The starting design is an 85-residue minibinder modelled against a beta-lactamase from Caulobacteraceae. Its first strand pairs with a target strand, while its first helix lies along a target helix.

Target sequence: MADAYPGRRDYTVRELLVAAVGVSDNTAADVLMKKIGGPGAVTAWLVGKKVEEIRVDRYERQLQPDSVGMASFRPAWKGTQAYMTAFASVPPETRRKAVAAYLSDPQDTATPRGVLTFLDKLDDGELLSPASKKLLLEMMTETTTGQDRLKAGFPAGSRLAHKTGTARTDLGMNPAVNDVGIVTLPGGRRYAVAVFLSGSTLGDAANEKVVADVARAVTRGIR

Starting design: MRWAREESSERARKIAELVLKVLEEFVEEEEKRRAERGEDFKLTIWVDLRPDGRWIVRLSLNGEEREFEIDNGVVRVRRPEEEAE

Structure prediction before any mutation:
């Protein structure tokens, strides 16, 4: 496998996928998106596969500042401290209005139907080669994020291939806490489940418990 | 306003319990329908916790969608013209 570590100009696609899928690395996601032609190319690919009602409009480096009322991303914001300093400079009321606008913004959105179609086609082998599908599902199964979300709610012995999404809590509210995936229950039945928790004021641990409790309720209702 | 936060958390917990009960019943009904028809079961859940304590829950199973609003412990089916701006 090609090595893409510091001091090199290239990363392997596999290394970028492991970072983007496994630990939700926004930079890896933006690098991958750029390699395939940007957000519009992602949306066009989805449409070409007949996956509708999912739109990708922004790079993460643009979406994150937009959601809190920051100006366009600046190179000087590289590094956590610099970014947080710029973030803190935005007045609280401006950040509150920006996140409210972000939550109603159709850009970078998906409907339940669109997500279900995507997961269904992925599982059925309609989106990727068999080798690429197997690799992606393995990455999604081995992810270290979201241990207290869907995974915590499904029965022991379940296998879950999933991807979390987590916004930053600000002013007592988290605009998005998500977990989506394909679960195989101990009896072998497979399900696509997607939970989007938006605009929550419950607190981080409680947000994750809501997602886990959804998985518990689904499991009870399947009987 | 510390007591206000504690009261809001308990209210949110009670609302979560109602959402989970509605979800469980919906899944049970659709699993029976799926089993009778031999269809795969696909479920997507969207939960929108509003700052004012309302919960908007969107459920989808094999193209069938339901939307519920839970406000002050009352569950009602939302109609499209009642969606928040």

All structures and binding effects here are computed rather than measured, so they may be mistaken.

Residues numbered above 100 belong to the target, and the rest to the binder. The binder's L43, I45, V47 and L49 form backbone hydrogen bonds along the target's A192 to S198. On the binder helix, L20, L23 and V27 cover a stretch from D213 to I222. Salt bridges join E31 to R189, K42 to D120 and E65 to R113.

Q: In trial 1, will the target be bound less tightly after E31A, K42Y and V47A?

A: No, about equally tightly, by prediction. The salt bridges to R189 and D120 disappear, and the small A47 keeps its backbone bonds but no longer reaches L197. These contacts seem dispensable, though new helix contacts may compensate. The starting design remains the running best.

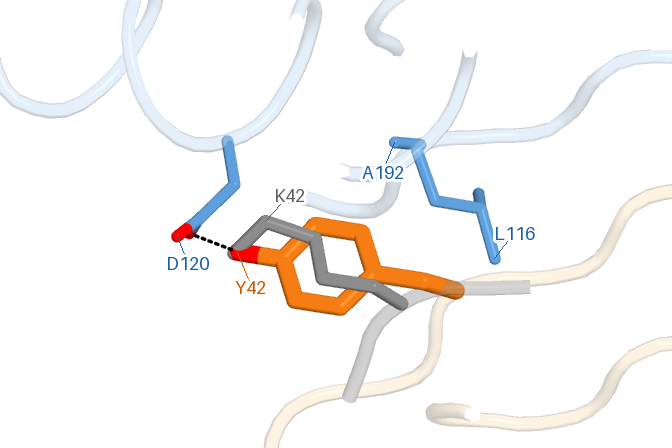
K42Y beside the target's L116, D120 and A192, with the old side chain gray, the new one orange and target residues blue. In every panel, a dashed line is a polar contact in that particular model; the discussion ignores those that don't recur across predictions.

Q: If trial 2's E28Y, F41V and I45L variant were made, would it lose grip on the target?

A: No, its predicted grip stays about the same. The binder shifts: Y28 adds contact with I222, the smaller V41 leaves Y191, and L45 loses the backbone bond to F196. Gains and losses may cancel, and nothing is kept.

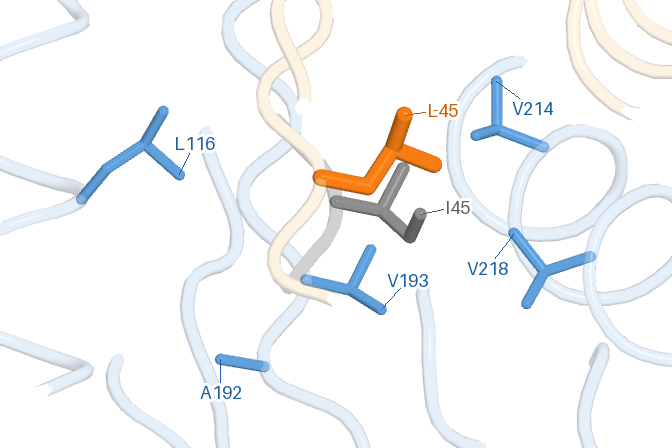
I45L near the target's V193, V214 and V218, with the old binder laid onto the new pose.

Q: For binding to the target, is trial 3's E24K, L43Y, I45L and P51V variant an upgrade or a downgrade?

A: A predicted downgrade, so it is dropped. The variant cannot be placed reliably. Tyrosine may be too bulky where L43 meets V218, and lysine at 24 may repel R220, but neither is separated from the mutations at strand position 45 and loop position 51.

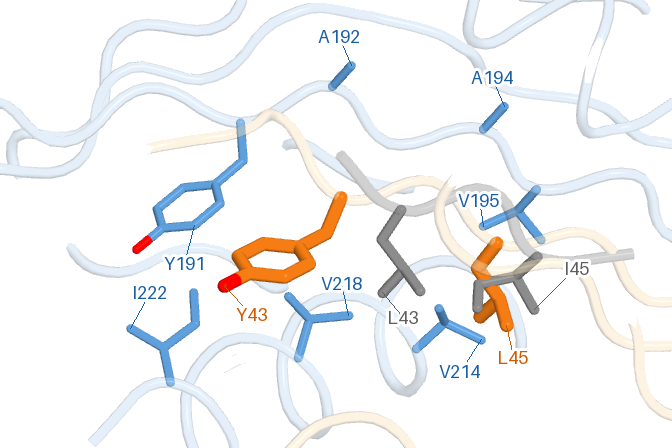
L43Y and I45L laid onto the earlier design's pose, near the target's A192, A194, V214 and V218.

Q: Consider trial 4's E24S, E31R and R34E. Do they raise, lower, or preserve binding to the target?

A: They are predicted to preserve it. Swapping the helix charges moves the R189 salt bridge from position 31 to 34, plausibly an even trade, while the short S24 loses touch with R220. The running best is unchanged.

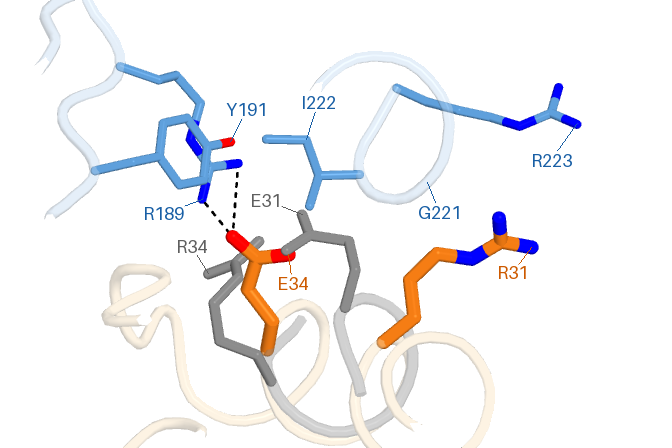
E31R and R34E with the target's R189, G221, I222 and R223.

Q: In trial 5, will the target be bound less tightly after E24T, I45Q and V47T?

A: Yes, less tightly, by prediction, and the mutations are discarded. No dependable pose emerges. Polar side chains probably suit V214 and L197 poorly compared with the hydrophobic I45 and V47, though the change beside R220 at position 24 may contribute.

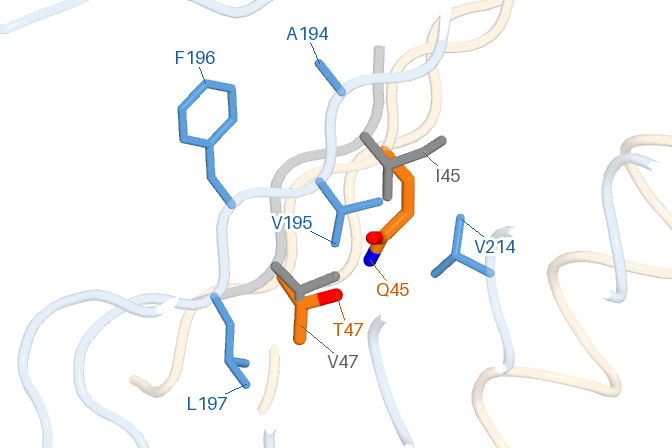
I45Q and V47T with the target's V195, L197 and V214.

Q: If trial 6's K32R, I45V and W46R variant were made, would it lose grip on the target?

A: No, its grip is expected to tighten, and it becomes the running best. V45 keeps its backbone bonds and V214 contact, R46 rests on F196 but leaves P112, and R32 has no lasting partner. Nearby, F41 gains a backbone bond to A192 and touches V218. Longer strand pairing may explain the gain, but no single mutation can be credited.

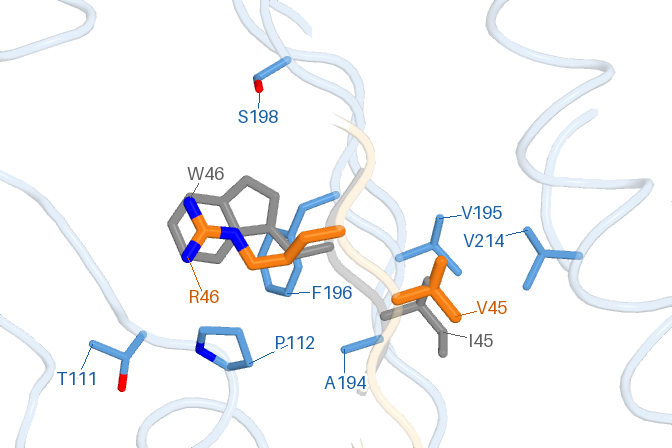
I45V and W46R with the target's P112, F196 and V214.

Q: For binding to the target, is trial 7's D48R variant an upgrade or a downgrade?

A: A computed downgrade, so D48 stays. This strand aspartate hydrogen-bonds to S198, whereas the long, positive arginine only grazes it. Either the lost bond or the reversed charge could matter.

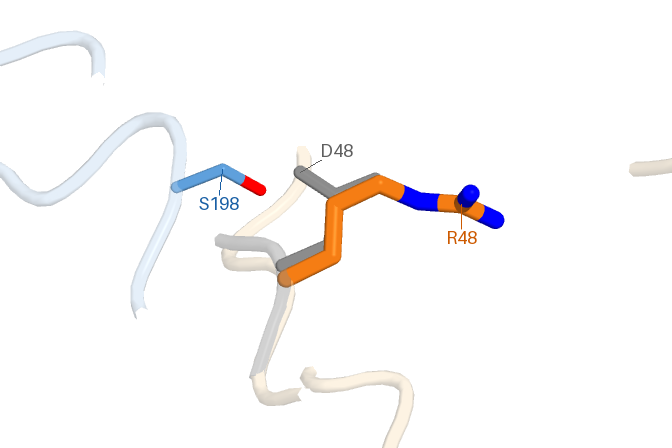
D48R beside the target's S198.

Q: Consider trial 8's D48S. Does it raise, lower, or preserve binding to the target?

A: It lowers predicted binding and is not kept. Serine still hydrogen-bonds to S198, so that bond alone seems not to explain aspartate's advantage. Both replacements remove a negative charge, which may be the common cause. Here V27 also loses V218, and L49 loses L202.

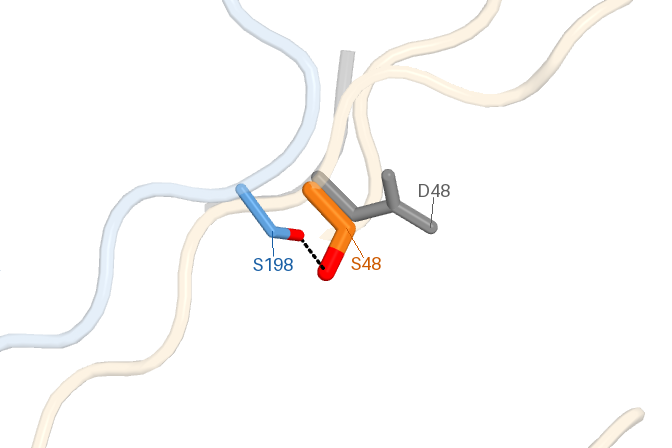
D48S beside the target's S198.

Q: In trial 9, will the target be bound less tightly after L20F, F41Y and L49Y?

A: Yes, less tightly in the prediction, so the running best stands. F20 trades V214 for R216 and A217, Y41 loses V218, and Y49 moves from S200 and L202 to G199 and T201. The backbone bonds survive, suggesting that the larger side chains fit these hydrophobic spots less well.

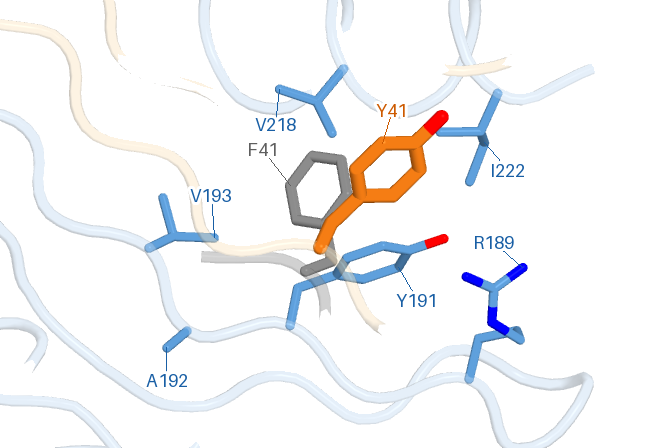
F41Y among the target's Y191, A192, V218 and I222.

Q: If trial 10's F41L, V47I and L49I variant were made, would it lose grip on the target?

A: No, its modelled grip tightens, and all three mutations carry forward. L41 keeps Y191 and the bond to A192 while giving up V218 and I222. I47 stays against L197, and I49 now joins it. Better hydrophobic cover of L197 is a plausible reason for the group's gain.

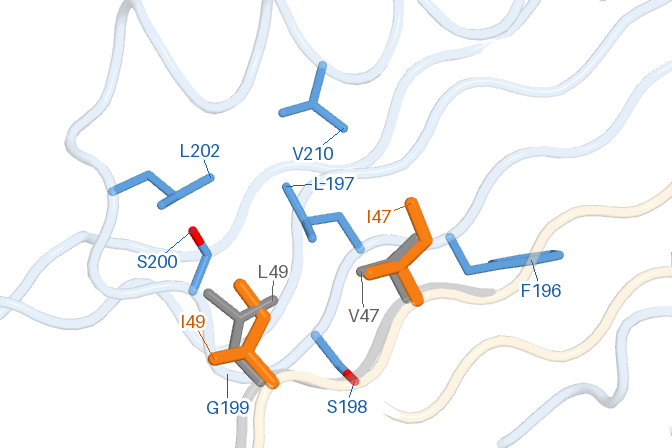
V47I and L49I with the target's L197, S198, S200 and L202.

Q: For binding to the target, is trial 11's L20E, E24I, V27S and L41M variant an upgrade or a downgrade?

A: Neither; it is a predicted sideways move and is not adopted. E20 takes over the R220 salt bridge from position 24, where isoleucine now meets G221. S27 hydrogen-bonds to the G221 backbone, and M41 adds a backbone bond to R190. Lost hydrophobic contacts, including L23 with V214, may offset these additions.

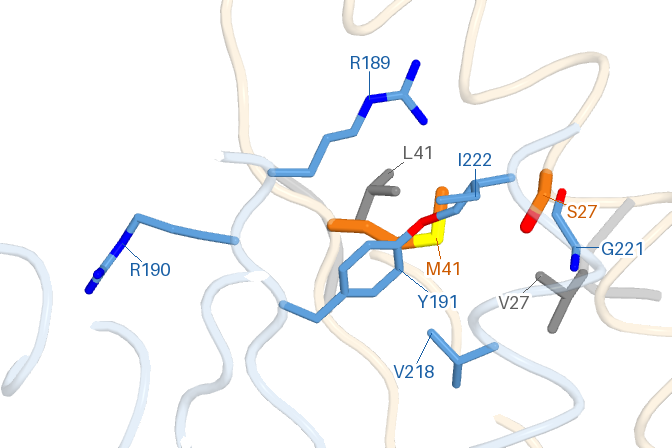
L41M and V27S with the target's R190, Y191, V218 and G221.

Q: Consider trial 12's R2E, L20T, V27I and E31I. Do they raise, lower, or preserve binding to the target?

A: They raise predicted binding, giving a new running best. I31 gives up the R189 salt bridge and lies against V218, G221 and I222, a nonpolar patch that plausibly suits it. T20 keeps D213, while E2 and I27 make no consistent contact. Elsewhere, E65 regains its salt bridge to R113. Each mutation's share is unknown.

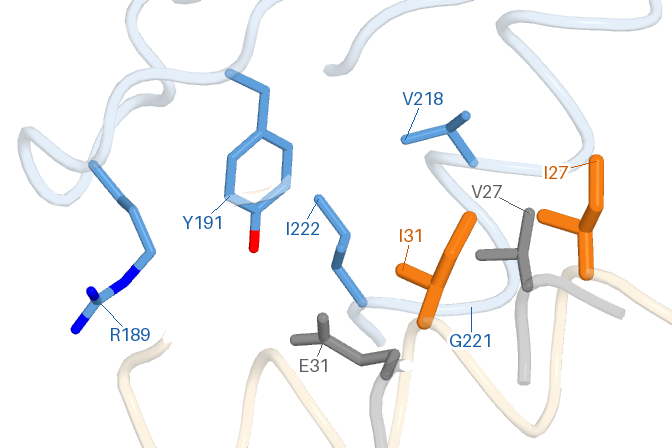
E31I and V27I with the target's R189, V218, G221 and I222.

Q: In trial 13, will the target be bound less tightly after E28D?

A: Yes, less tightly, as computed, so E28 stays. Glutamate reaches from the helix to R220 and G221, while aspartate, one carbon shorter, hardly meets them. With the charge unchanged, reach is the likely issue.

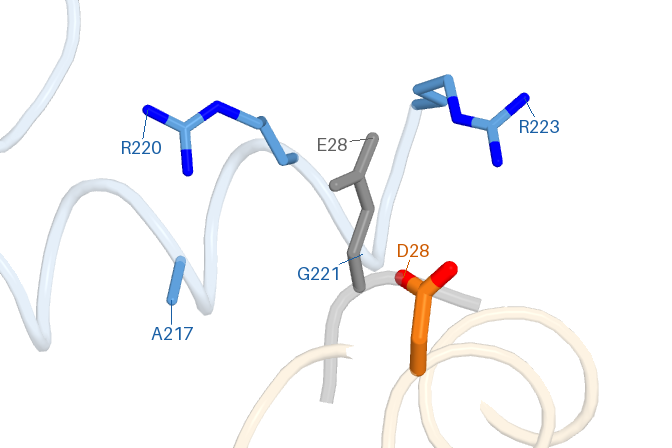
E28D beside the target's R220 and G221.

Q: If trial 14's E39D, K42R and T44V variant were made, would it lose grip on the target?

A: No, its expected grip is much the same. Loop residue D39 only brushes R189, and R42 preserves the D120 salt bridge. V44 adds A194 and F196 to its neighbours, but R46 loses a contact it had regained with P112. The extra packing brings no evident net benefit, and nothing is kept.

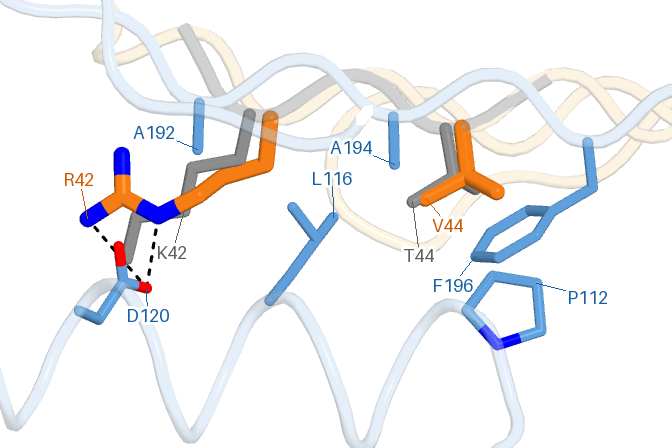
K42R and T44V with the target's P112, L116, D120 and F196.

Q: For binding to the target, is trial 15's E39D alone an upgrade or a downgrade?

A: Neither; the prediction is a sideways move, and E39 stays. Both acids merely skim R189 and Y191, so shortening this loop side chain probably has little to disturb.

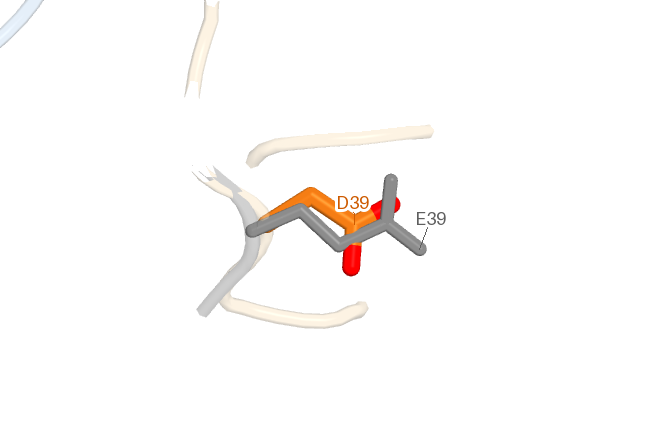
E39D, with no target residue close enough to draw.

Q: Consider trial 16's E36Y. Does it raise, lower, or preserve binding to the target?

A: It preserves predicted binding. Neither side chain at this helix position stays in touch with the target, which probably explains the indifference. I49 loses L202 at no apparent cost, and the running best is unchanged.

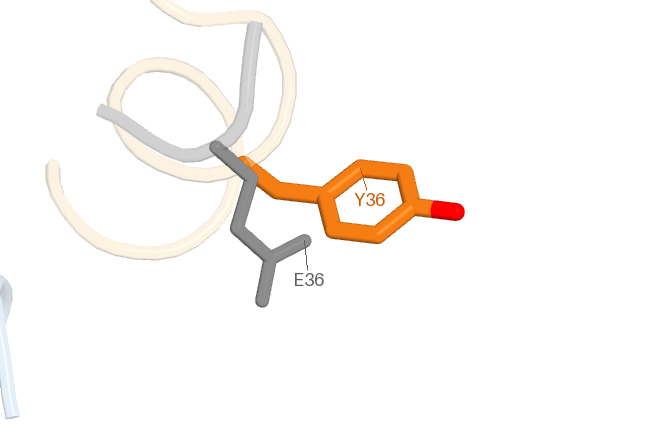
E36Y, with no target residue near enough to show.

Q: In trial 17, will the target be bound less tightly after I49T?

A: No, more tightly, by prediction, and the mutation is kept. Threonine gives up packing against L197, S200 and L202, retains the backbone bond to S198, and adds a hydrogen bond to the G199 backbone. Its small polar side chain seems to suit the spot where the target strand becomes a loop. The helix also gains contacts, I15 with L202, V19 with V210 and I27 with V214, although D48 loses its bond to S198.

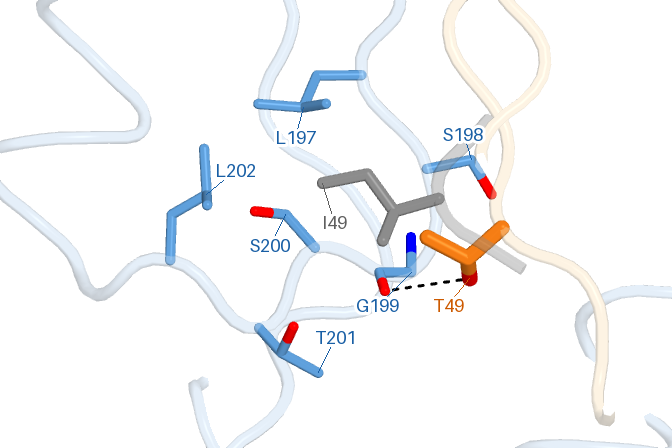
I49T with the target's L197, S198, G199, S200 and L202.

This variant is the overall best, predicted to bind far better than the start. It carries R2E, L20T, V27I, E31I, K32R, F41L, I45V, W46R, V47I and, by way of isoleucine, L49T.

Final design: MEWAREESSERARKIAELVTKVLEEFIEEEIRRRAERGEDLKLTVRIDTRPDGRWIVRLSLNGEEREFEIDNGVVRVRRPEEEAE

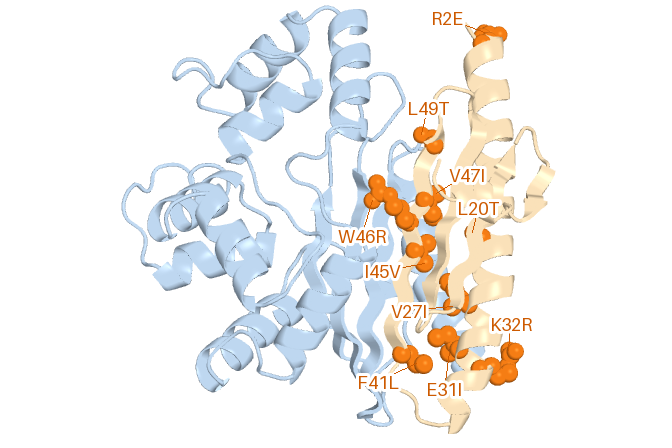
The final complex, with the target pale blue, the binder pale orange and side chains that differ from the start as orange spheres.

For this target, the predictions favor a binder strand whose positions 41, 43, 45, 47 and 49 pair with the backbone from A192 to S198. They favor moderate aliphatic side chains along it, as in L41, L43, V45 and I47, though that evidence comes from grouped mutations. Single mutations support threonine at 49 for bonding to G199, aspartate over arginine or serine at 48, and glutamate over aspartate at 28.

On the helix, the favored design sets hydrophobic I15, V19, L23, I27 and I31 against the target's L202, V210, V214, V218 and I222. Salt bridges from E24 to R220 and K42 to D120 flank this core, but individual charge pairs appear replaceable. The predictions argue against combinations that put polar side chains at both 45 and 47, or bulky aromatics at 20, 43 and 49.